# Nanobody mutants against a Capnocytophaga immunity protein

The target was an Immunity protein 43 domain-containing protein from Capnocytophaga.

Target sequence: MVNMDIYQLTDDFAYKTFTIIGEKVEYITLNGQPLIGSWKEKQGEVYKNYDNKGKRDGFDARICGGLFVMEKEKAILFVQRTNVKAELLPFKIINVKKDFVFINILNIVKSINFEGISPIKLGELTRNNDLYFYEEAGENILFRDALYTNMLYCTKELENIINELDIKGLALKKVGKVAPLPVFPKERNIFNR

Starting nanobody, the first reference: EVQLLESGGGEVQPGGSLRLSCAASGFTLSDYFMSWYRQAPGKQREWVSYITLSGSTYYAESVKGRFTISRDNAKNTLYLQMSSLRAEDTAVYYCAKDPIKDYEIFVGRIKLVWGQGTLVTVKP

Predicted complex (target, then binder):
Amino acid sequence: MVNMDIYQLTDDFAYKTFTIIGEKVEYITLNGQPLIGSWKEKQGEVYKNYDNKGKRDGFDARICGGLFVMEKEKAILFVQRTNVKAELLPFKIINVKKDFVFINILNIVKSINFEGISPIKLGELTRNNDLYFYEEAGENILFRDALYTNMLYCTKELENIINELDIKGLALKKVGKVAPLPVFPKERNIFNR
Amino acid sequence: EVQLLESGGGEVQPGGSLRLSCAASGFTLSDYFMSWYRQAPGKQREWVSYITLSGSTYYAESVKGRFTISRDNAKNTLYLQMSSLRAEDTAVYYCAKDPIKDYEIFVGRIKLVWGQGTLVTVKP
């Protein structure tokens, strides 16, 4: 598993996206905390997307700022194939014929290694897509990390599953690798202390 | 009691065909997503094919175009028609039941219910 690349699951930005609609504005957070006990079916609508945004119709799945949704039959197969612990929560996009669900991925792993580095250095690694992961990350096709619970991380194997199930609307962005955290040079204090 | 009983395995020459059957009991097969998996000696069990309630079918890239999954709801039986068989298709084949009923809310990991398997041997 050493040098295995780790990806973030994100949107294919060629596709249109959706918004949540309703009488009350609700904030929905998919971060691995169970929601099913109080969940009521949410409604959404595909944006009319005419300016500087993806225009392709017919997505099967989106991440949409952490709102992971997928067409219902594909979602069931996706959860089966990835072996994740998840909630599948009712969601209706009113201006398309497909049935959708939210997918709340519940498996959280302590997978990002930041031991002994400053918060500034960790932020730099995060922004540069150069994170270092423990081997436990490579043992999971799809997971959340305890540091960034609103993000979905995966291995390249997830791309094979996405392709085999013909899931449209998603992309993988490399964000790091399974490797030992290197010893970074300490920041030089130009004031000599 | 839920049971899945595979049959139809055997020895076949390269390029040959076999049809595997999976007789289901203790549940209505058409209420659940059904799949085939296989396990070659010394390897992990791998996915082969799905069939959904809507009748959509999906295949692993290694078998696409050669294998066909189907079901007969009146006989409560799942099938895998295999053609153009190759040595690398040698494995024990398992049918599996997904626990999710159609259109239900789900929480957890999907834990498949497995049959006992049927051996397919494709001669070198």

Nothing was measured in a lab: the structures were predicted, and each effect was judged from a model's rating of the interface.

## The CDR3 strand and CDR1

The first mutant carried G108W in CDR3, where the glycine had made a backbone-to-backbone hydrogen bond with target A86, a strand residue. The modelled interface deteriorated sharply. No reliable pose emerged, but a bulky indole probably could not fit where the two backbones met.

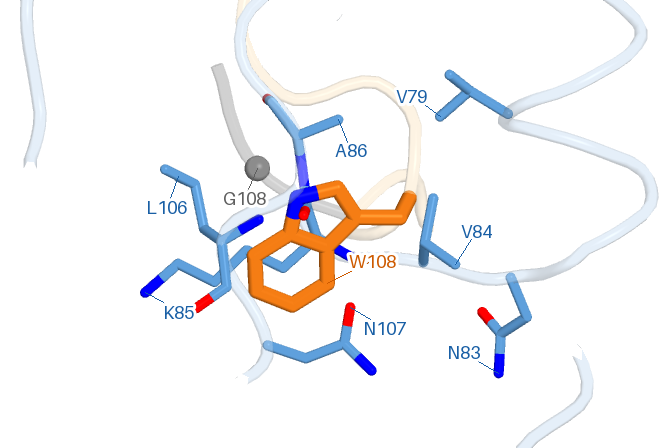
G108W laid onto the reference pose near target V84, K85 and A86, with the old side chain gray, the new one orange and target residues blue. Each close-up shows one of several predicted models, with close polar atoms joined by dashes; the text counts only contacts that most of the models share.

S35V changed a CDR1 serine that had only grazed target Q80. The modelled interface deteriorated, and the binder could not be placed with confidence. So faint a contact did little to explain the loss.

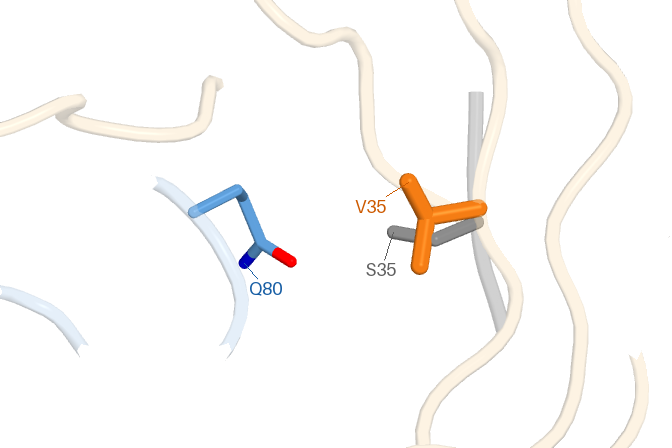
S35V beside target Q80.

In CDR3, F106M replaced a phenylalanine that had both packed against target L88 and paired with its backbone. A large deterioration of the modelled interface followed. The pose was uncertain, though a flexible methionine may have supported the pairing less well than a broad, rigid ring.

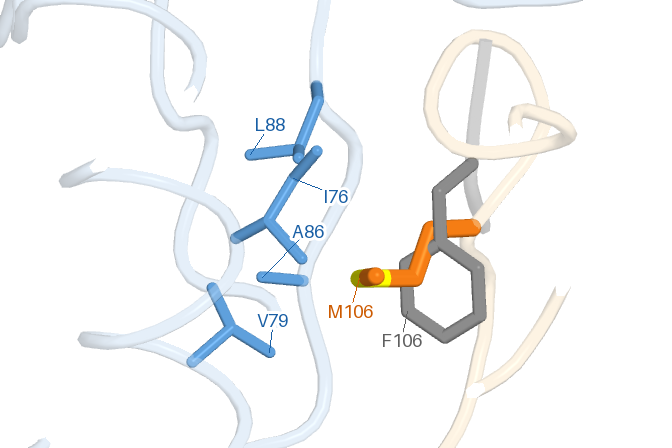
F106M with target I76, V79, A86 and L88.

## Around the target helix and neighbouring strand

Y50W and L112S came together. The CDR2 tyrosine had rested on target L77 and Q80, and the CDR3 leucine on that same Q80. The modelled interface became much worse, with no dependable pose. Crowding by tryptophan or lost packing with serine could each have been responsible.

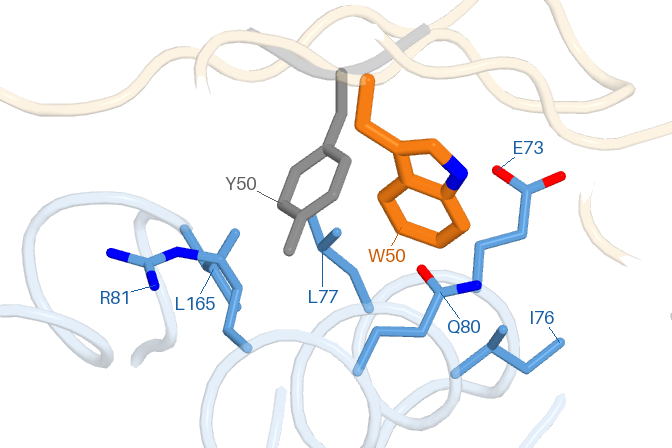
Y50W with target L77, Q80, R81 and L165.

I110M altered a CDR3 residue seated against V79 and Q80 of the target helix. This mutant's modelled interface deteriorated. Its contacts could not be assigned, but both side chains are hydrophobic, suggesting that isoleucine's branched shape mattered.

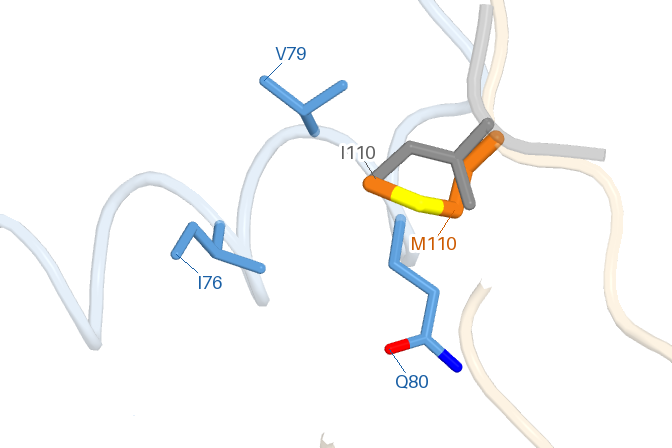
I110M facing target I76, V79 and Q80.

G108Q put a polar side chain on the binder residue paired with target A86. The modelled interface deteriorated severely, and the docking was unresolved. With two such different replacements faring alike, the position likely needed glycine's small size or backbone freedom.

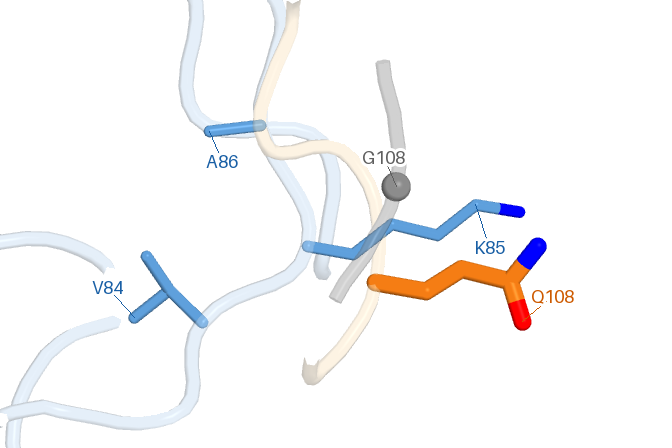
G108Q laid onto the reference pose beside target V84, K85 and A86.

The next mutant combined T52I in CDR2 with Y103W in CDR3. The threonine had packed against and hydrogen-bonded to target E73, while the tyrosine had leaned on target K72. The modelled interface fell far below the reference and gave no trustworthy pose. Losing a hydroxyl beside a carboxylate was a plausible cause, but so was the larger ring.

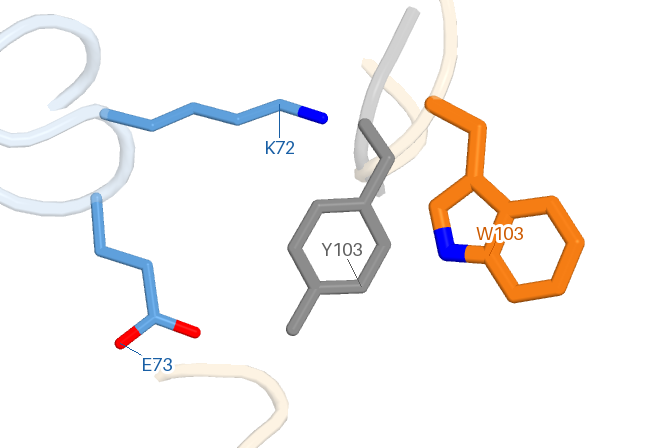
Y103W near target K72 and E73.

## CDR3 at the target loop, and flanking contacts

R109G removed a CDR3 arginine that had hydrogen-bonded to the backbone of target N83 and lain against target K85. The modelled interface held about level, and the change was not kept. Glycine merely brushed target N83. Binder D98 gained a hydrogen bond to target Q80, and binder F106 gained packing with target V79 but lost its backbone bond to target L88. Binder I105 and V107 lost their packing with target P90 and I36, respectively. These shifts may have cancelled out.

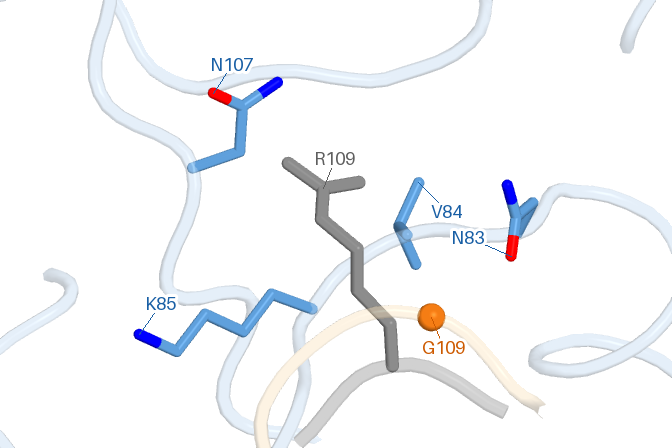
R109G beside target N83, V84 and K85.

S54G was paired with F106L. The CDR2 serine had hydrogen-bonded to target E73 through both backbone and side chain, and the phenylalanine had lain along target L88. The modelled interface deteriorated greatly, leaving the pose in doubt. The earlier F106M result made the lost ring a suspect, although the missing hydroxyl could also have contributed.

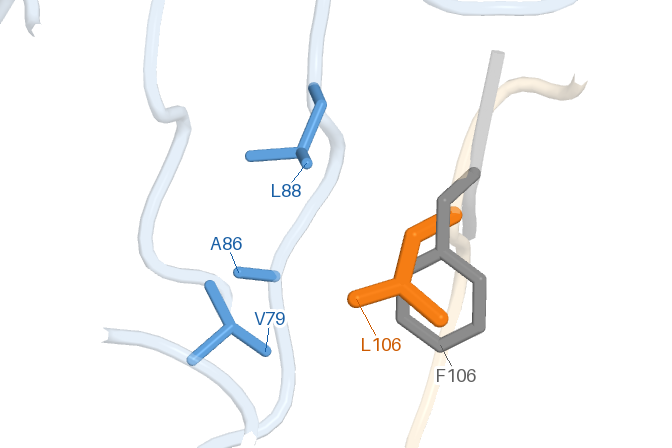
F106L with target V79, A86 and L88.

With R109M, the binder arginine that had reached target N83 and K85 became an uncharged chain. The modelled interface worsened, and no clear placement was found. Methionine cannot donate arginine's hydrogen bond, but neither can glycine, so that loss alone was an insufficient explanation.

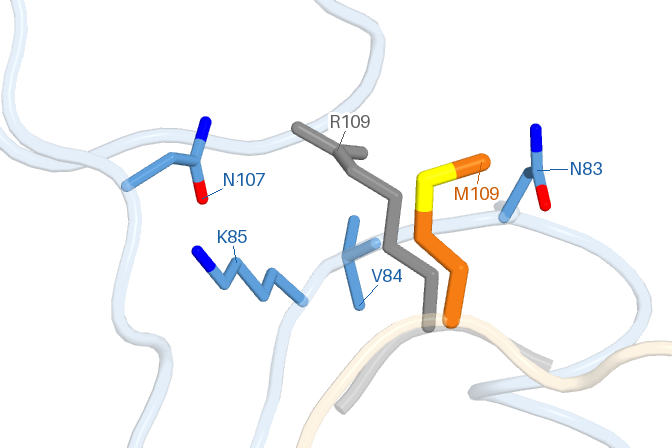
R109M near target N83, V84 and K85.

L112H exchanged the CDR3 leucine lying against target Q80 for a polar ring. The result was a steep deterioration of the modelled interface. Although the new contacts were indeterminate, this and the mutant containing L112S were consistent with a need for nonpolar packing here.

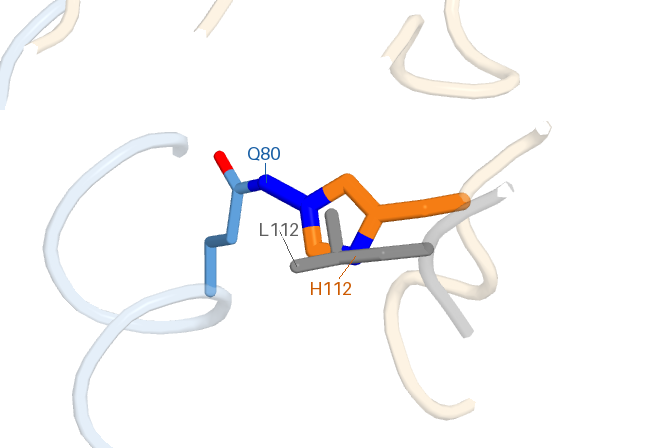
L112H beside target Q80.

## The CDRs around target E73 and K85

F33Y added a hydroxyl to a CDR1 ring that had covered target E73 and I76. The modelled interface improved, and this mutant became the reference. Tyrosine kept both contacts, while binder Y50 lost its packing with target Q80. The hydroxyl may have suited the polar surroundings of target E73, though no new hydrogen bond appeared.

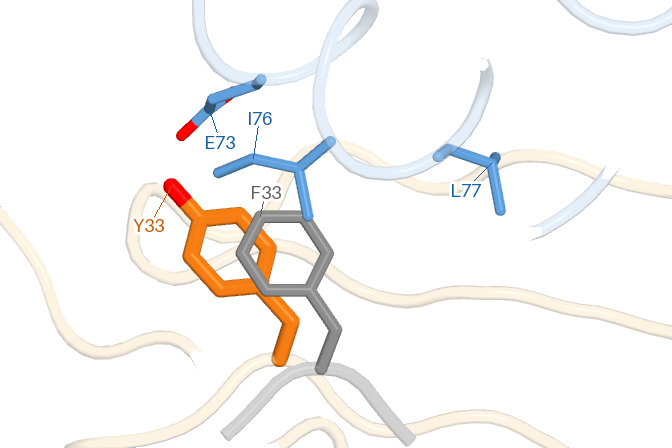
F33Y with target E73, I76 and L77.

On that background, R109K replaced the arginine contacting target N83 and K85 with another positive residue. The modelled interface deteriorated. Lysine still lay against target K85 but lacked the bond to target N83. Perhaps a long chain was only worthwhile here if it made that bond, which would also fit the methionine and glycine results.

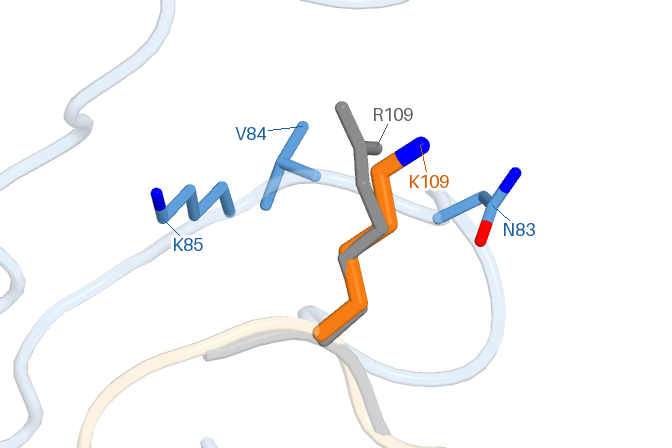
R109K beside target N83, V84 and K85.

L53K changed a CDR2 leucine at the fringe of target E73. An improvement in the modelled interface made this the new reference. Lysine also hardly touched that glutamate, but binder Y50 gained a hydrogen bond to target Q80 and packing with target Q80 and R81. Longer-range attraction between opposite charges may have helped seat the loop.

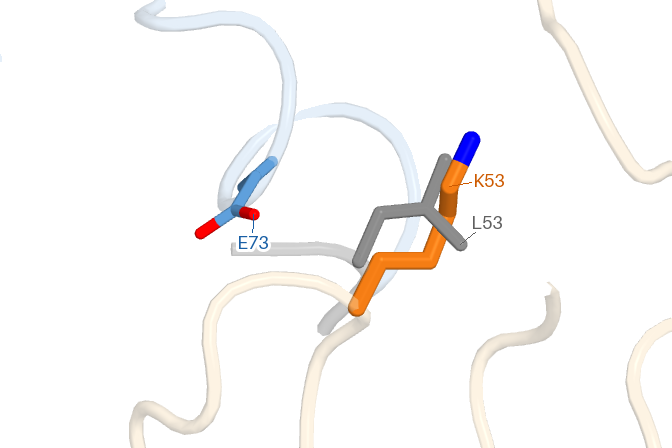
L53K near target E73.

## CDR3 across the helix and strands

D98I and K111E were made together in CDR3. In the reference, the aspartate had hydrogen-bonded to target Q80, and the lysine had made no lasting target contact. The modelled interface improved, and both changes were carried forward. Binder I98 packed against target I76 and Q80, while binder E111 found no steady partner. Binder Y33 gained packing with target L77, binder I100 gained packing with target I76, and framework Y37 formed a hydrogen bond to target Q80, against which binder Y50 no longer packed. A hydrophobic chain probably suited target I76 better than a carboxylate, but neither change was tested alone.

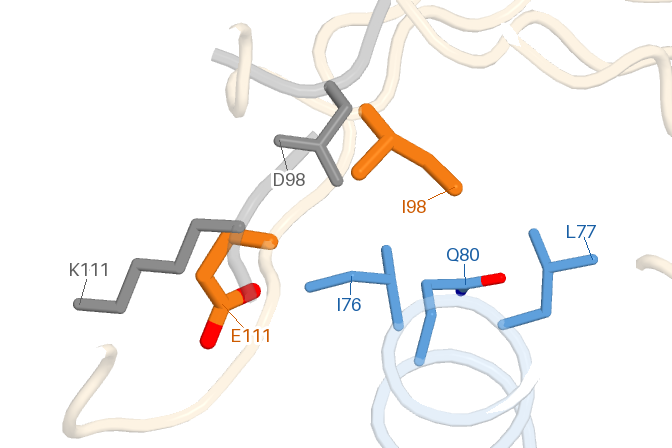
D98I and K111E with target I76, L77 and Q80.

E104V was combined with G108M. The binder glutamate had skimmed target L88 and P90, and the glycine had paired with target A86. Relative to the reference, the modelled interface deteriorated. Valine packed against target K72, L88 and V101, but methionine lost the backbone bond and only grazed target V84 and K85. Binder I98 lost its packing with target I76, and binder Y103 lost its packing and backbone hydrogen bond with target K72. Given the other glycine replacements, G108M was the likelier cause, and the effect of E104V remained unknown.

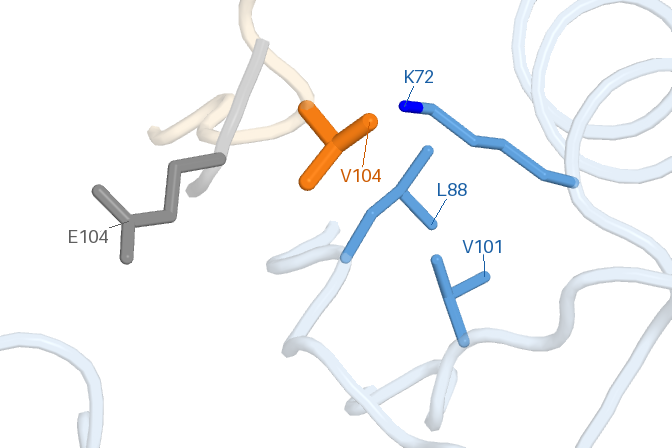
E104V with target K72, L88 and V101, the reference binder laid onto the mutant's pose.

Y103F removed the hydroxyl from a binder tyrosine that by now packed against target K72, I76, L88 and V101 and shared hydrogen bonds with that lysine. The modelled interface was essentially unchanged, so the reference stood. Phenylalanine retained the packing and the bond from its own backbone, losing only the bond to the backbone of target K72. The ring seemed to matter more than the hydroxyl.

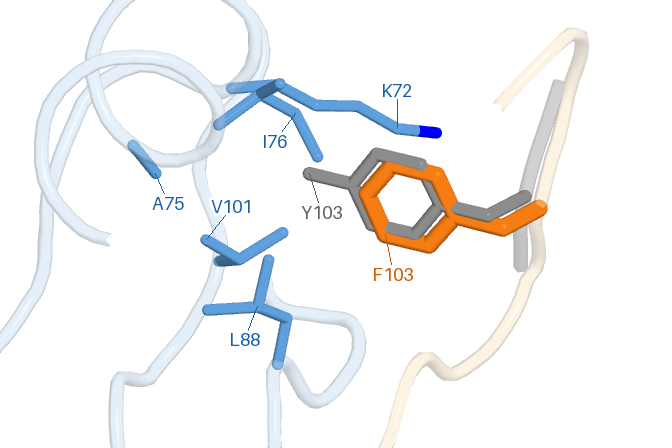
Y103F among target K72, I76, L88 and V101.

## The whole interface

The best design carried F33Y, L53K, D98I and K111E. Its modelled interface was confidently predicted and greatly improved over the start.

Final sequence: EVQLLESGGGEVQPGGSLRLSCAASGFTLSDYYMSWYRQAPGKQREWVSYITKSGSTYYAESVKGRFTISRDNAKNTLYLQMSSLRAEDTAVYYCAKIPIKDYEIFVGRIELVWGQGTLVTVKP

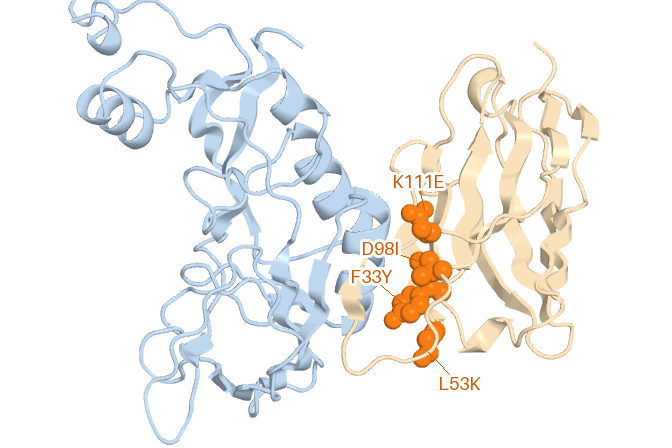
The final complex, with the target pale blue, the binder pale orange and the side chains that differ from the start as orange spheres.

The predictions favored a binder that paired CDR3 with the target strand at A86 and L88 while covering the target helix from K72 to R81. For the pairing, they favored glycine at binder position 108 and phenylalanine at 106. Over the helix, they preferred binder Y33, branched hydrophobic I110 and L112, and either tyrosine or phenylalanine at 103. Lysine was favored at binder position 53, near target E73, as was I98 in combination with E111. Binder Y50, T52 and S54 supplied hydrogen bonds to target Q80 and E73 and looked worth keeping, though each was only changed in a double mutant.

The predictions disfavored adding a side chain at binder position 108, removing the ring at 106, placing a polar residue at 112, and using methionine at 110 or valine at 35. At binder position 109, they accepted arginine or glycine and disfavored methionine and lysine.